# Nanobody design against meiotic nuclear division protein 1

The target is meiotic nuclear division protein 1 from Pucciniales, or possibly one domain of it.

Target sequence: MSKRAGVSAEEKLTRMIDFFHASNDFFSIKDLMKLVPRATGIVSQSVEDTLKNLIDDGLVKLEKVGSINLYWSFTSEQSVNINKAIKKQNEEFEKFKLQKSELEDAIELERIDRVESVERQVGLQDLLELKSSIKSLQEELETLHAIDPARIEEKEKECQLFKTGAENWTENLSILAKHCKDQFMMDEVTFCREFGLEIGYEDSIQ

Starting nanobody, numbered sequentially rather than by an antibody scheme: QVQLVESGGGLVQVGGSLRLSCVVSGSLNNLLITGWYRQAPGKRREMVADINLSGNIKYAGSVKGRFTISRDNAKKTSYLQMNNVKPEDTGVYYCRLELTKEYWGQGTQVTVSS

This is the structural model for those sequences.
């Protein structure tokens, strides 16, 4: 049967998820009520029900930040890549942490051995082998520190994603604040209190 | 952050054609609601064409049938193809992008000469 008279419930879900993935951003409900009808053609009356269905299906995430609910959805590929990078970075961090601890223990053992050593001639070859092993461990630690820049790079990418989201969220709040001031005569103090924000929230991203 | 850069403006003879481009930079995966506006000297800025995420297009009556808006989401670029231009099409053409707030380009001059 043709659904020519309007946008089907299934098509509304598809259009709204496409909106989230195209924007790559976080939204308040007021943002969604304004933008979704204009961007997708979904009638305003359907926005909340469609959003609820997507949240119930796990396709859109909802998190309360202060007094404001934020909604987002990232593509499966983007989410998978982020999670994989985090998992890899955590594994590398734990390896580095372990190797650092082992090197610290090796340094302490060498210090104790120097204090107790009476077998310096017999131990010269052993000392050289220990120094070689320590050098190898130090080279591995430097390699892990070089990988650490990759972990730093992954954290920087994660921070940049959150910073970009926070900048967009801050921009959204500034637009909402201006709208509330213009339409409802809501001053900045009242707006910040209503949404659980600190005055000057725009400056906190930097 | 989000920046819009127009290009393609210039002189064009009456009845001629010109293609304007707007490149959007930023963290967007796609162009949500984009459009072209124009301002003639001494007049208010007016909508020329608008396209939303679902592909719905609106044109000003004065340009319908002559101008075509399109976009390339991979290049984050909006286009305005201007055909059969008239003297009244002269003005500064601005690219507009709507997100949670609206962004505007600096504008590109289009001058239609006889």

All structures and binding effects here are computed predictions, not experimental results.

## 1. Position 30

Changing the binder's N to R at position 30, in CDR1, gives a far better predicted binder. Both residues pack against target A22 and share a backbone hydrogen bond with it, but the longer, positive arginine adds a salt bridge to target D18. That pairing probably explains the gain, and R30 is kept.

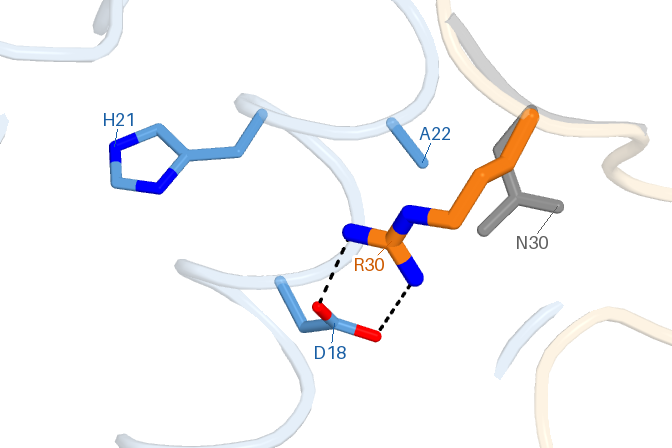
N to R at position 30 near target D18, H21 and A22, with the old side chain gray, the new one orange and target residues blue. Throughout, dashed lines are the polar contacts of just the one model drawn; only those that persist from model to model count as bonds in the text.

## 2. Position 33

With I to V at position 33, in CDR1, computed binding goes down. Valine, one carbon smaller, still meets target R38 and A39. Binder L53 and L99 gain contacts with target D18 and F27 respectively, while binder T100 loses target D31. These mixed shifts offer no clear explanation, and I33 stays.

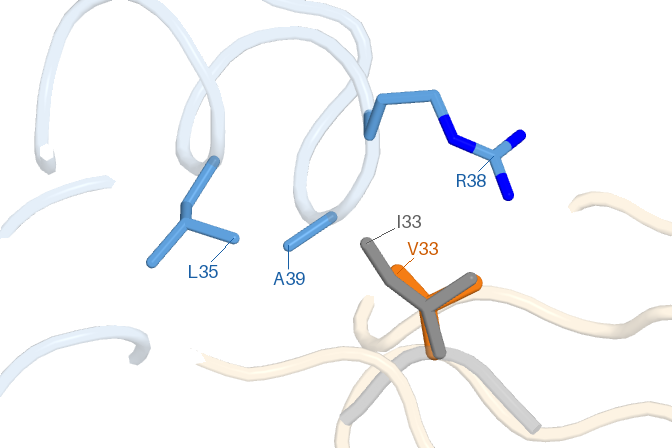
I to V at position 33, with target L35, R38 and A39.

## 3. Positions 53 and 54

A CDR2 mutant with L to R at position 53 and S to N at position 54 ranks far lower and is dropped. Previously, L53 lies against target F19, A22 and A39, and S54 hydrogen-bonds to the backbone of target A39 and T40. The mutant cannot be placed reliably. A charge may suit that nonpolar patch poorly, but neither change is tested alone.

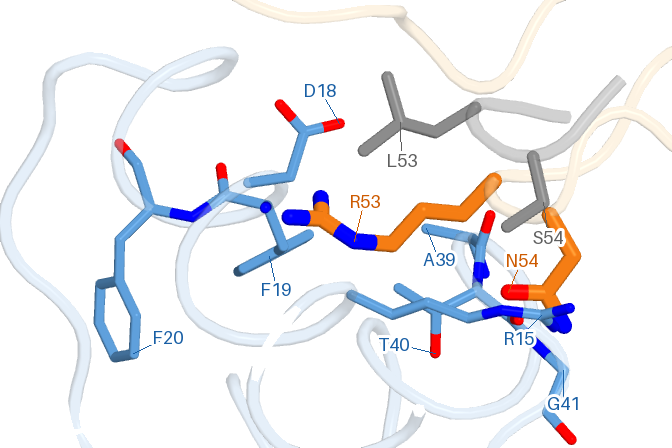
L to R at position 53 and S to N at position 54, overlaid on the earlier pose near target F19, A39 and T40.

## 4. Position 100

For T to K at position 100, in CDR3, the predicted effect is positive. Lysine retains threonine's contacts with target F27 and D31, adding a salt bridge to D25 and a hydrogen bond to the F26 backbone. Its long, positively tipped chain appears to suit this acidic target loop. K100 carries forward.

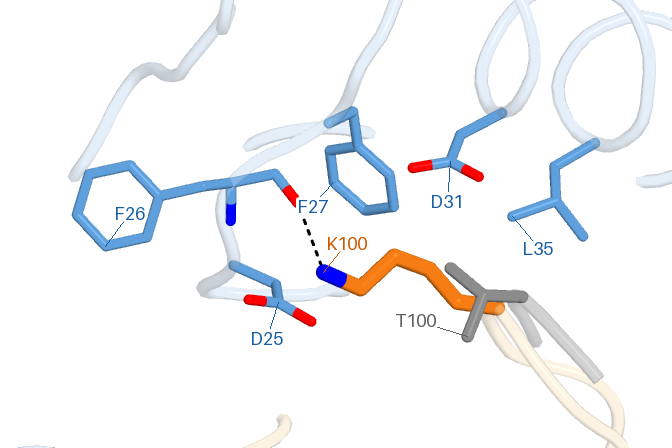
T to K at position 100, with target D25, F26, F27 and D31.

## 5. Positions 32 and 54

Combining L to I at position 32 with S to M at position 54 outperforms the best design so far in silico. In CDR1, isoleucine touches target F19, A22 and S23, as leucine does. Methionine gives up serine's hydrogen bonds but packs against target R15 as well as T40. The broader packing may help, though neither change can be credited separately. Both are kept.

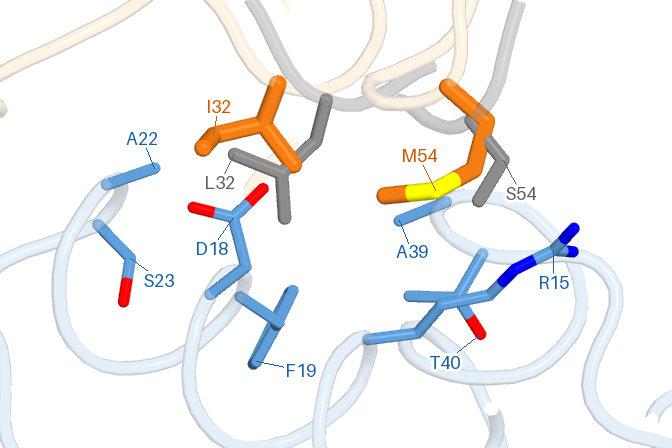
L to I at position 32 and S to M at position 54, with target R15, F19, A22, S23 and T40.

## 6. Position 28

Changing L to F at position 28, in CDR1, leaves computed binding about the same. Either side chain rests against target S23, and the aromatic ring finds no new partner. L28 stays.

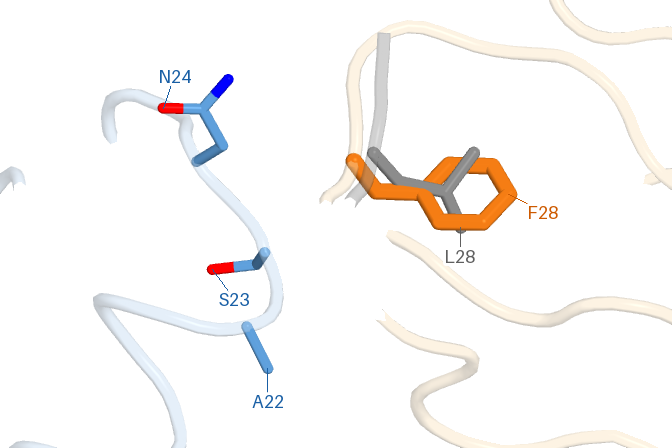
L to F at position 28 near target A22, S23 and N24, with the old binder overlaid on the new pose.

## 7. Position 56

The predicted effect of N to E at position 56, in CDR2, is neutral. Asparagine has no lasting target contact, and glutamate only grazes target R15 and G41, forming no salt bridge. The change is not kept.

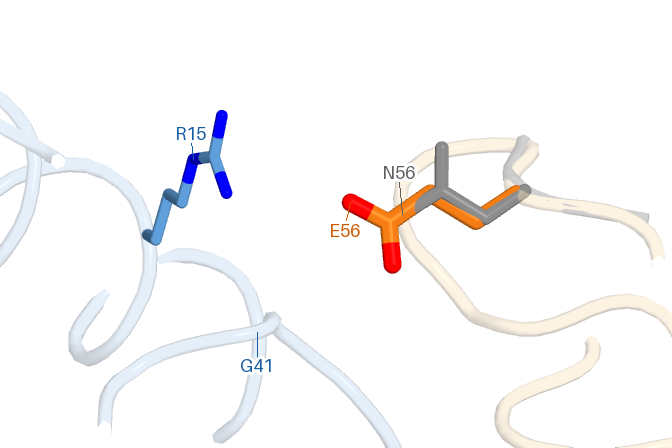
N to E at position 56, with target R15 and G41.

## 8. Position 58

A mutant with K to N at position 58, in CDR2, ranks about level with the best design so far. Neither residue consistently reaches the target, which may be why losing the charge matters little. K58 remains.

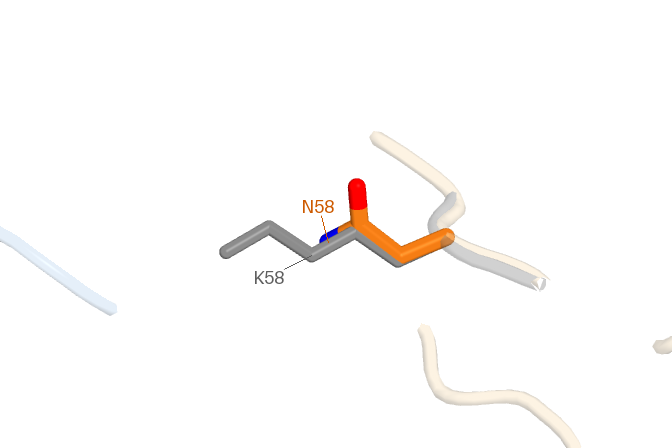
K to N at position 58, with the old binder overlaid on the new pose and no target residue close enough to draw.

## 9. Positions 28 and 56

Pairing L to F at position 28 with N to E at position 56 leaves predicted binding essentially unchanged. Phenylalanine preserves the contact with target S23, and glutamate merely brushes target R15. Two individually neutral changes stay neutral together, and neither is adopted.

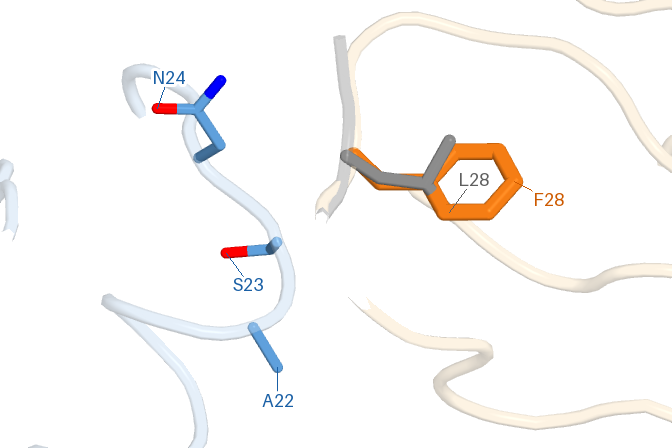
L to F at position 28, with target A22, S23 and N24.

## 10. Position 54

Changing M to Y at position 54 makes a poorer predicted binder. Tyrosine still packs against target R15 and T40, and both it and binder R30 gain hydrogen bonds to target D18. However, binder L53 loses its packing against D18, as does binder N29 against target N24. The rigid ring may disturb the fit more than the new bonds repay. M54 stays.

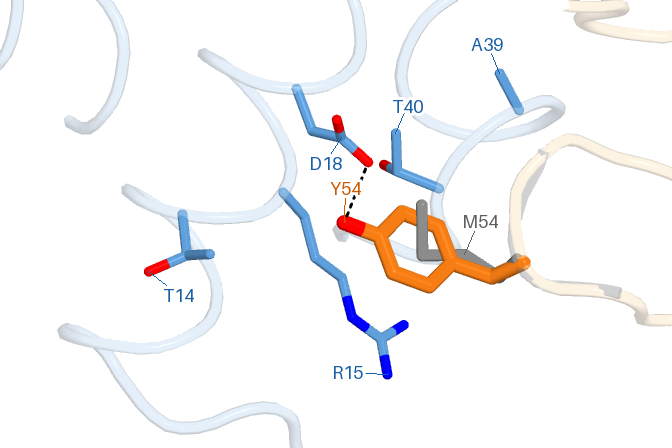
M to Y at position 54, with target R15, D18 and T40.

## 11. Positions 33 and 56

With I to V at position 33 and N to E at position 56, computed binding holds roughly steady. Valine keeps the contacts with target R38 and A39, glutamate skims target R15, and binder N52 loses its hydrogen bond to the A39 backbone. The contacts do not explain why valine is tolerated here but not in mutant 2, which has a different parent design. Neither change is kept.

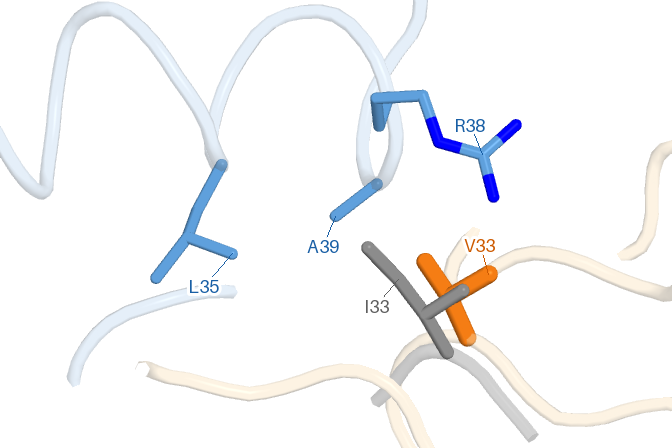
I to V at position 33, beside target L35, R38 and A39.

## 12. Positions 54 and 100

A mutant with M to Y at position 54 and K to W at position 100 underperforms severely in silico and is discarded. Tyrosine again hydrogen-bonds to target D18 while binder L53 loses that contact. Tryptophan only brushes target D25, D31 and L35, giving up K100's salt bridge, F27 packing and hydrogen bonds to target F26 and K34. The drop exceeds that for tyrosine alone, suggesting that losing lysine adds its own cost.

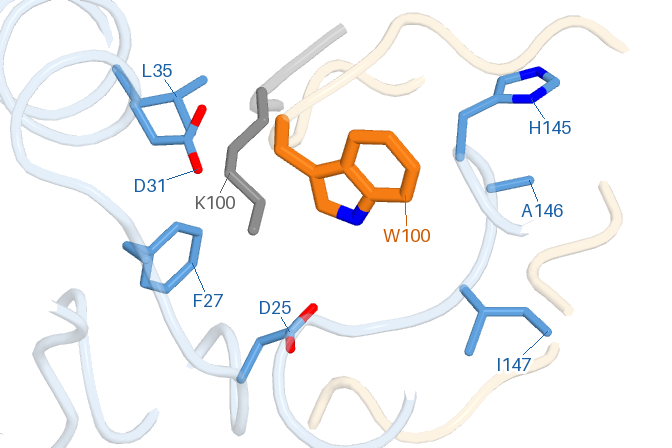
K to W at position 100, with target D25, F27, D31 and L35.

## 13. Position 96

Changing R to H at position 96, in CDR3, has no clear predicted effect. Arginine sits near the similarly charged target R38, whereas histidine makes no stable target contact. Any repulsion there seems to cost little, and R96 is retained.

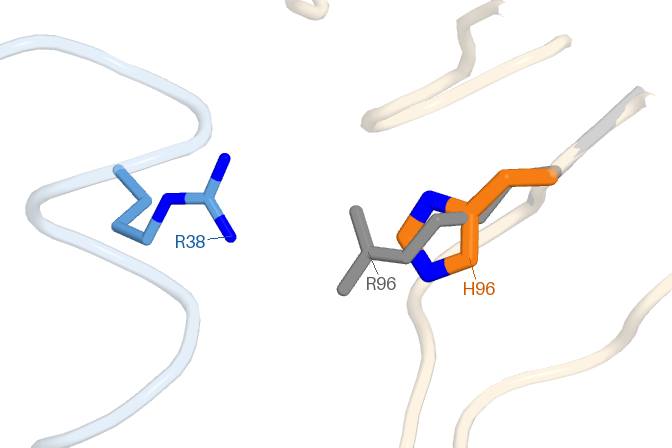
R to H at position 96, with target R38.

## 14. Positions 53 and 54

Together, L to M at position 53 and M to S at position 54 have a negative predicted effect. M53 keeps leucine's contacts and adds target A22. Serine hydrogen-bonds to the target T40 backbone but loses the packing against R15 and T40, and binder N52 loses its bond to target A39. As in mutant 5, methionine may be preferable at 54, but the paired change leaves this uncertain. L53 and M54 stay.

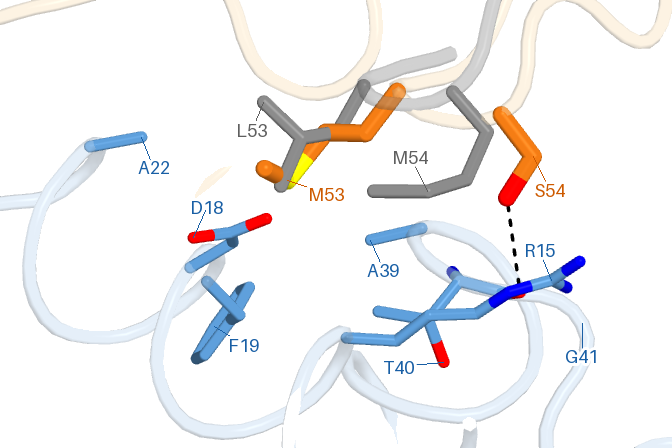
L to M at position 53 and M to S at position 54, with target R15, F19, A22, A39 and T40.

## 15. Position 52

The mutant with N to Q at position 52, in CDR2, ranks lower. Asparagine hydrogen-bonds to the backbones of target R38 and A39 and packs against A39. Glutamine keeps only the R38 bond, and binder L53 loses target D18. The extra carbon probably puts the amide out of register, so N52 remains.

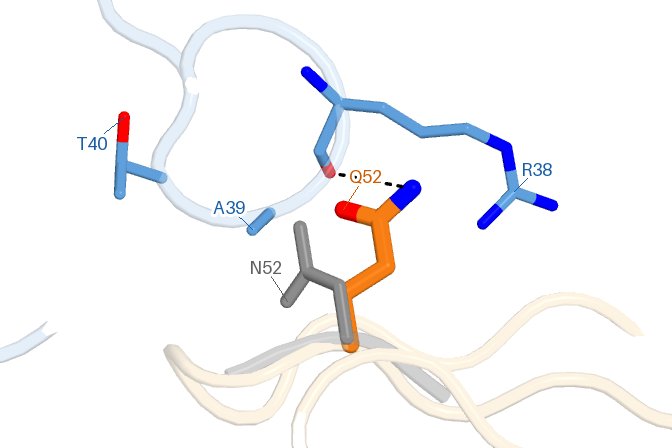
N to Q at position 52, with target R38, A39 and T40.

## 16. Position 100

Computed binding goes down with K to Y at position 100. Tyrosine packs against target D25 and F27, but a hydrogen bond replaces the D25 salt bridge, and contacts with target F26, D31 and K34 disappear. A neutral ring seems a poor substitute for a flexible positive chain. K100 stays.

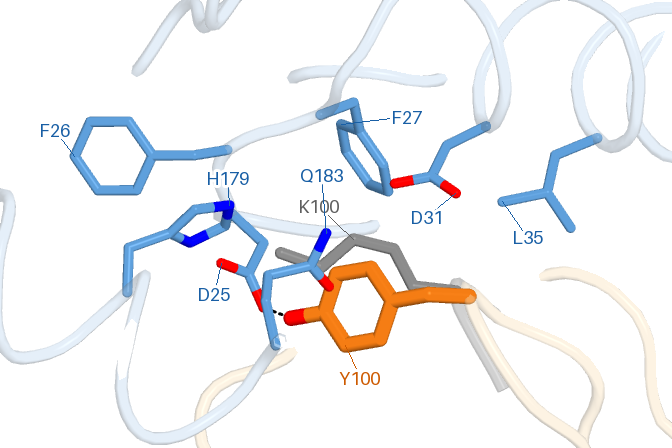
K to Y at position 100 near target D25, F26, F27 and D31, with the old binder overlaid on the new pose.

## 17. Positions 27 and 96

A mutant with S to L at position 27, in CDR1, and R to K at position 96 ranks about the same. Leucine's backbone still bonds to target N24, but serine's contacts with target A146 vanish. Lysine keeps a positive charge near target R38. Binder N29 and E98 lose packing against target N24 and L35 respectively, with no evident net cost. Neither change carries forward.

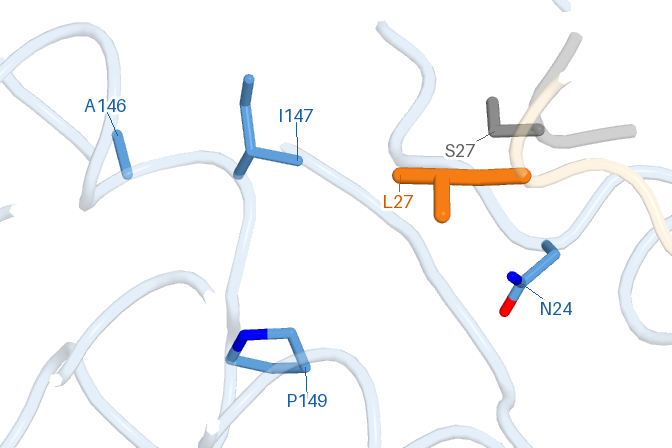
S to L at position 27, with target N24, A146, I147 and P149.

## The final design

The best design overall combines N to R at position 30, L to I at position 32, S to M at position 54 and T to K at position 100. It is a far better predicted binder than the starting nanobody, and its interface is modelled with confidence.

Final sequence: QVQLVESGGGLVQVGGSLRLSCVVSGSLNRLIITGWYRQAPGKRREMVADINLMGNIKYAGSVKGRFTISRDNAKKTSYLQMNNVKPEDTGVYYCRLELKKEYWGQGTQVTVSS

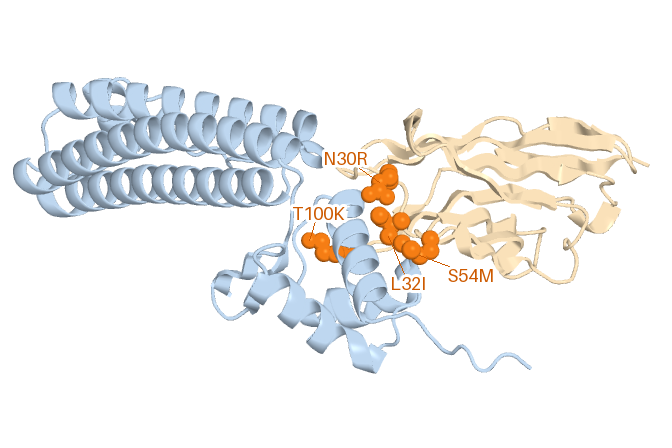
The final complex, with the target pale blue, the binder pale orange and side chains that differ from the start as orange spheres.

## What the target wants

The predictions favor long, positive side chains at binder positions 30 and 100, where arginine pairs with target D18 and lysine with target D25. They also favor a nonpolar set of I32, I33, L53 and M54 against the target surface around R15, F19, A22, A39 and T40. At binder position 52, the short amide of asparagine is preferred for bonding to the target backbone.

Changes to avoid, on these predictions, are aromatic rings at 54 or 100, glutamine at 52 and probably arginine at 53. Valine at 33 is neutral at best. The changes tried at binder positions 27, 28, 56, 58 and 96 make little difference to computed binding.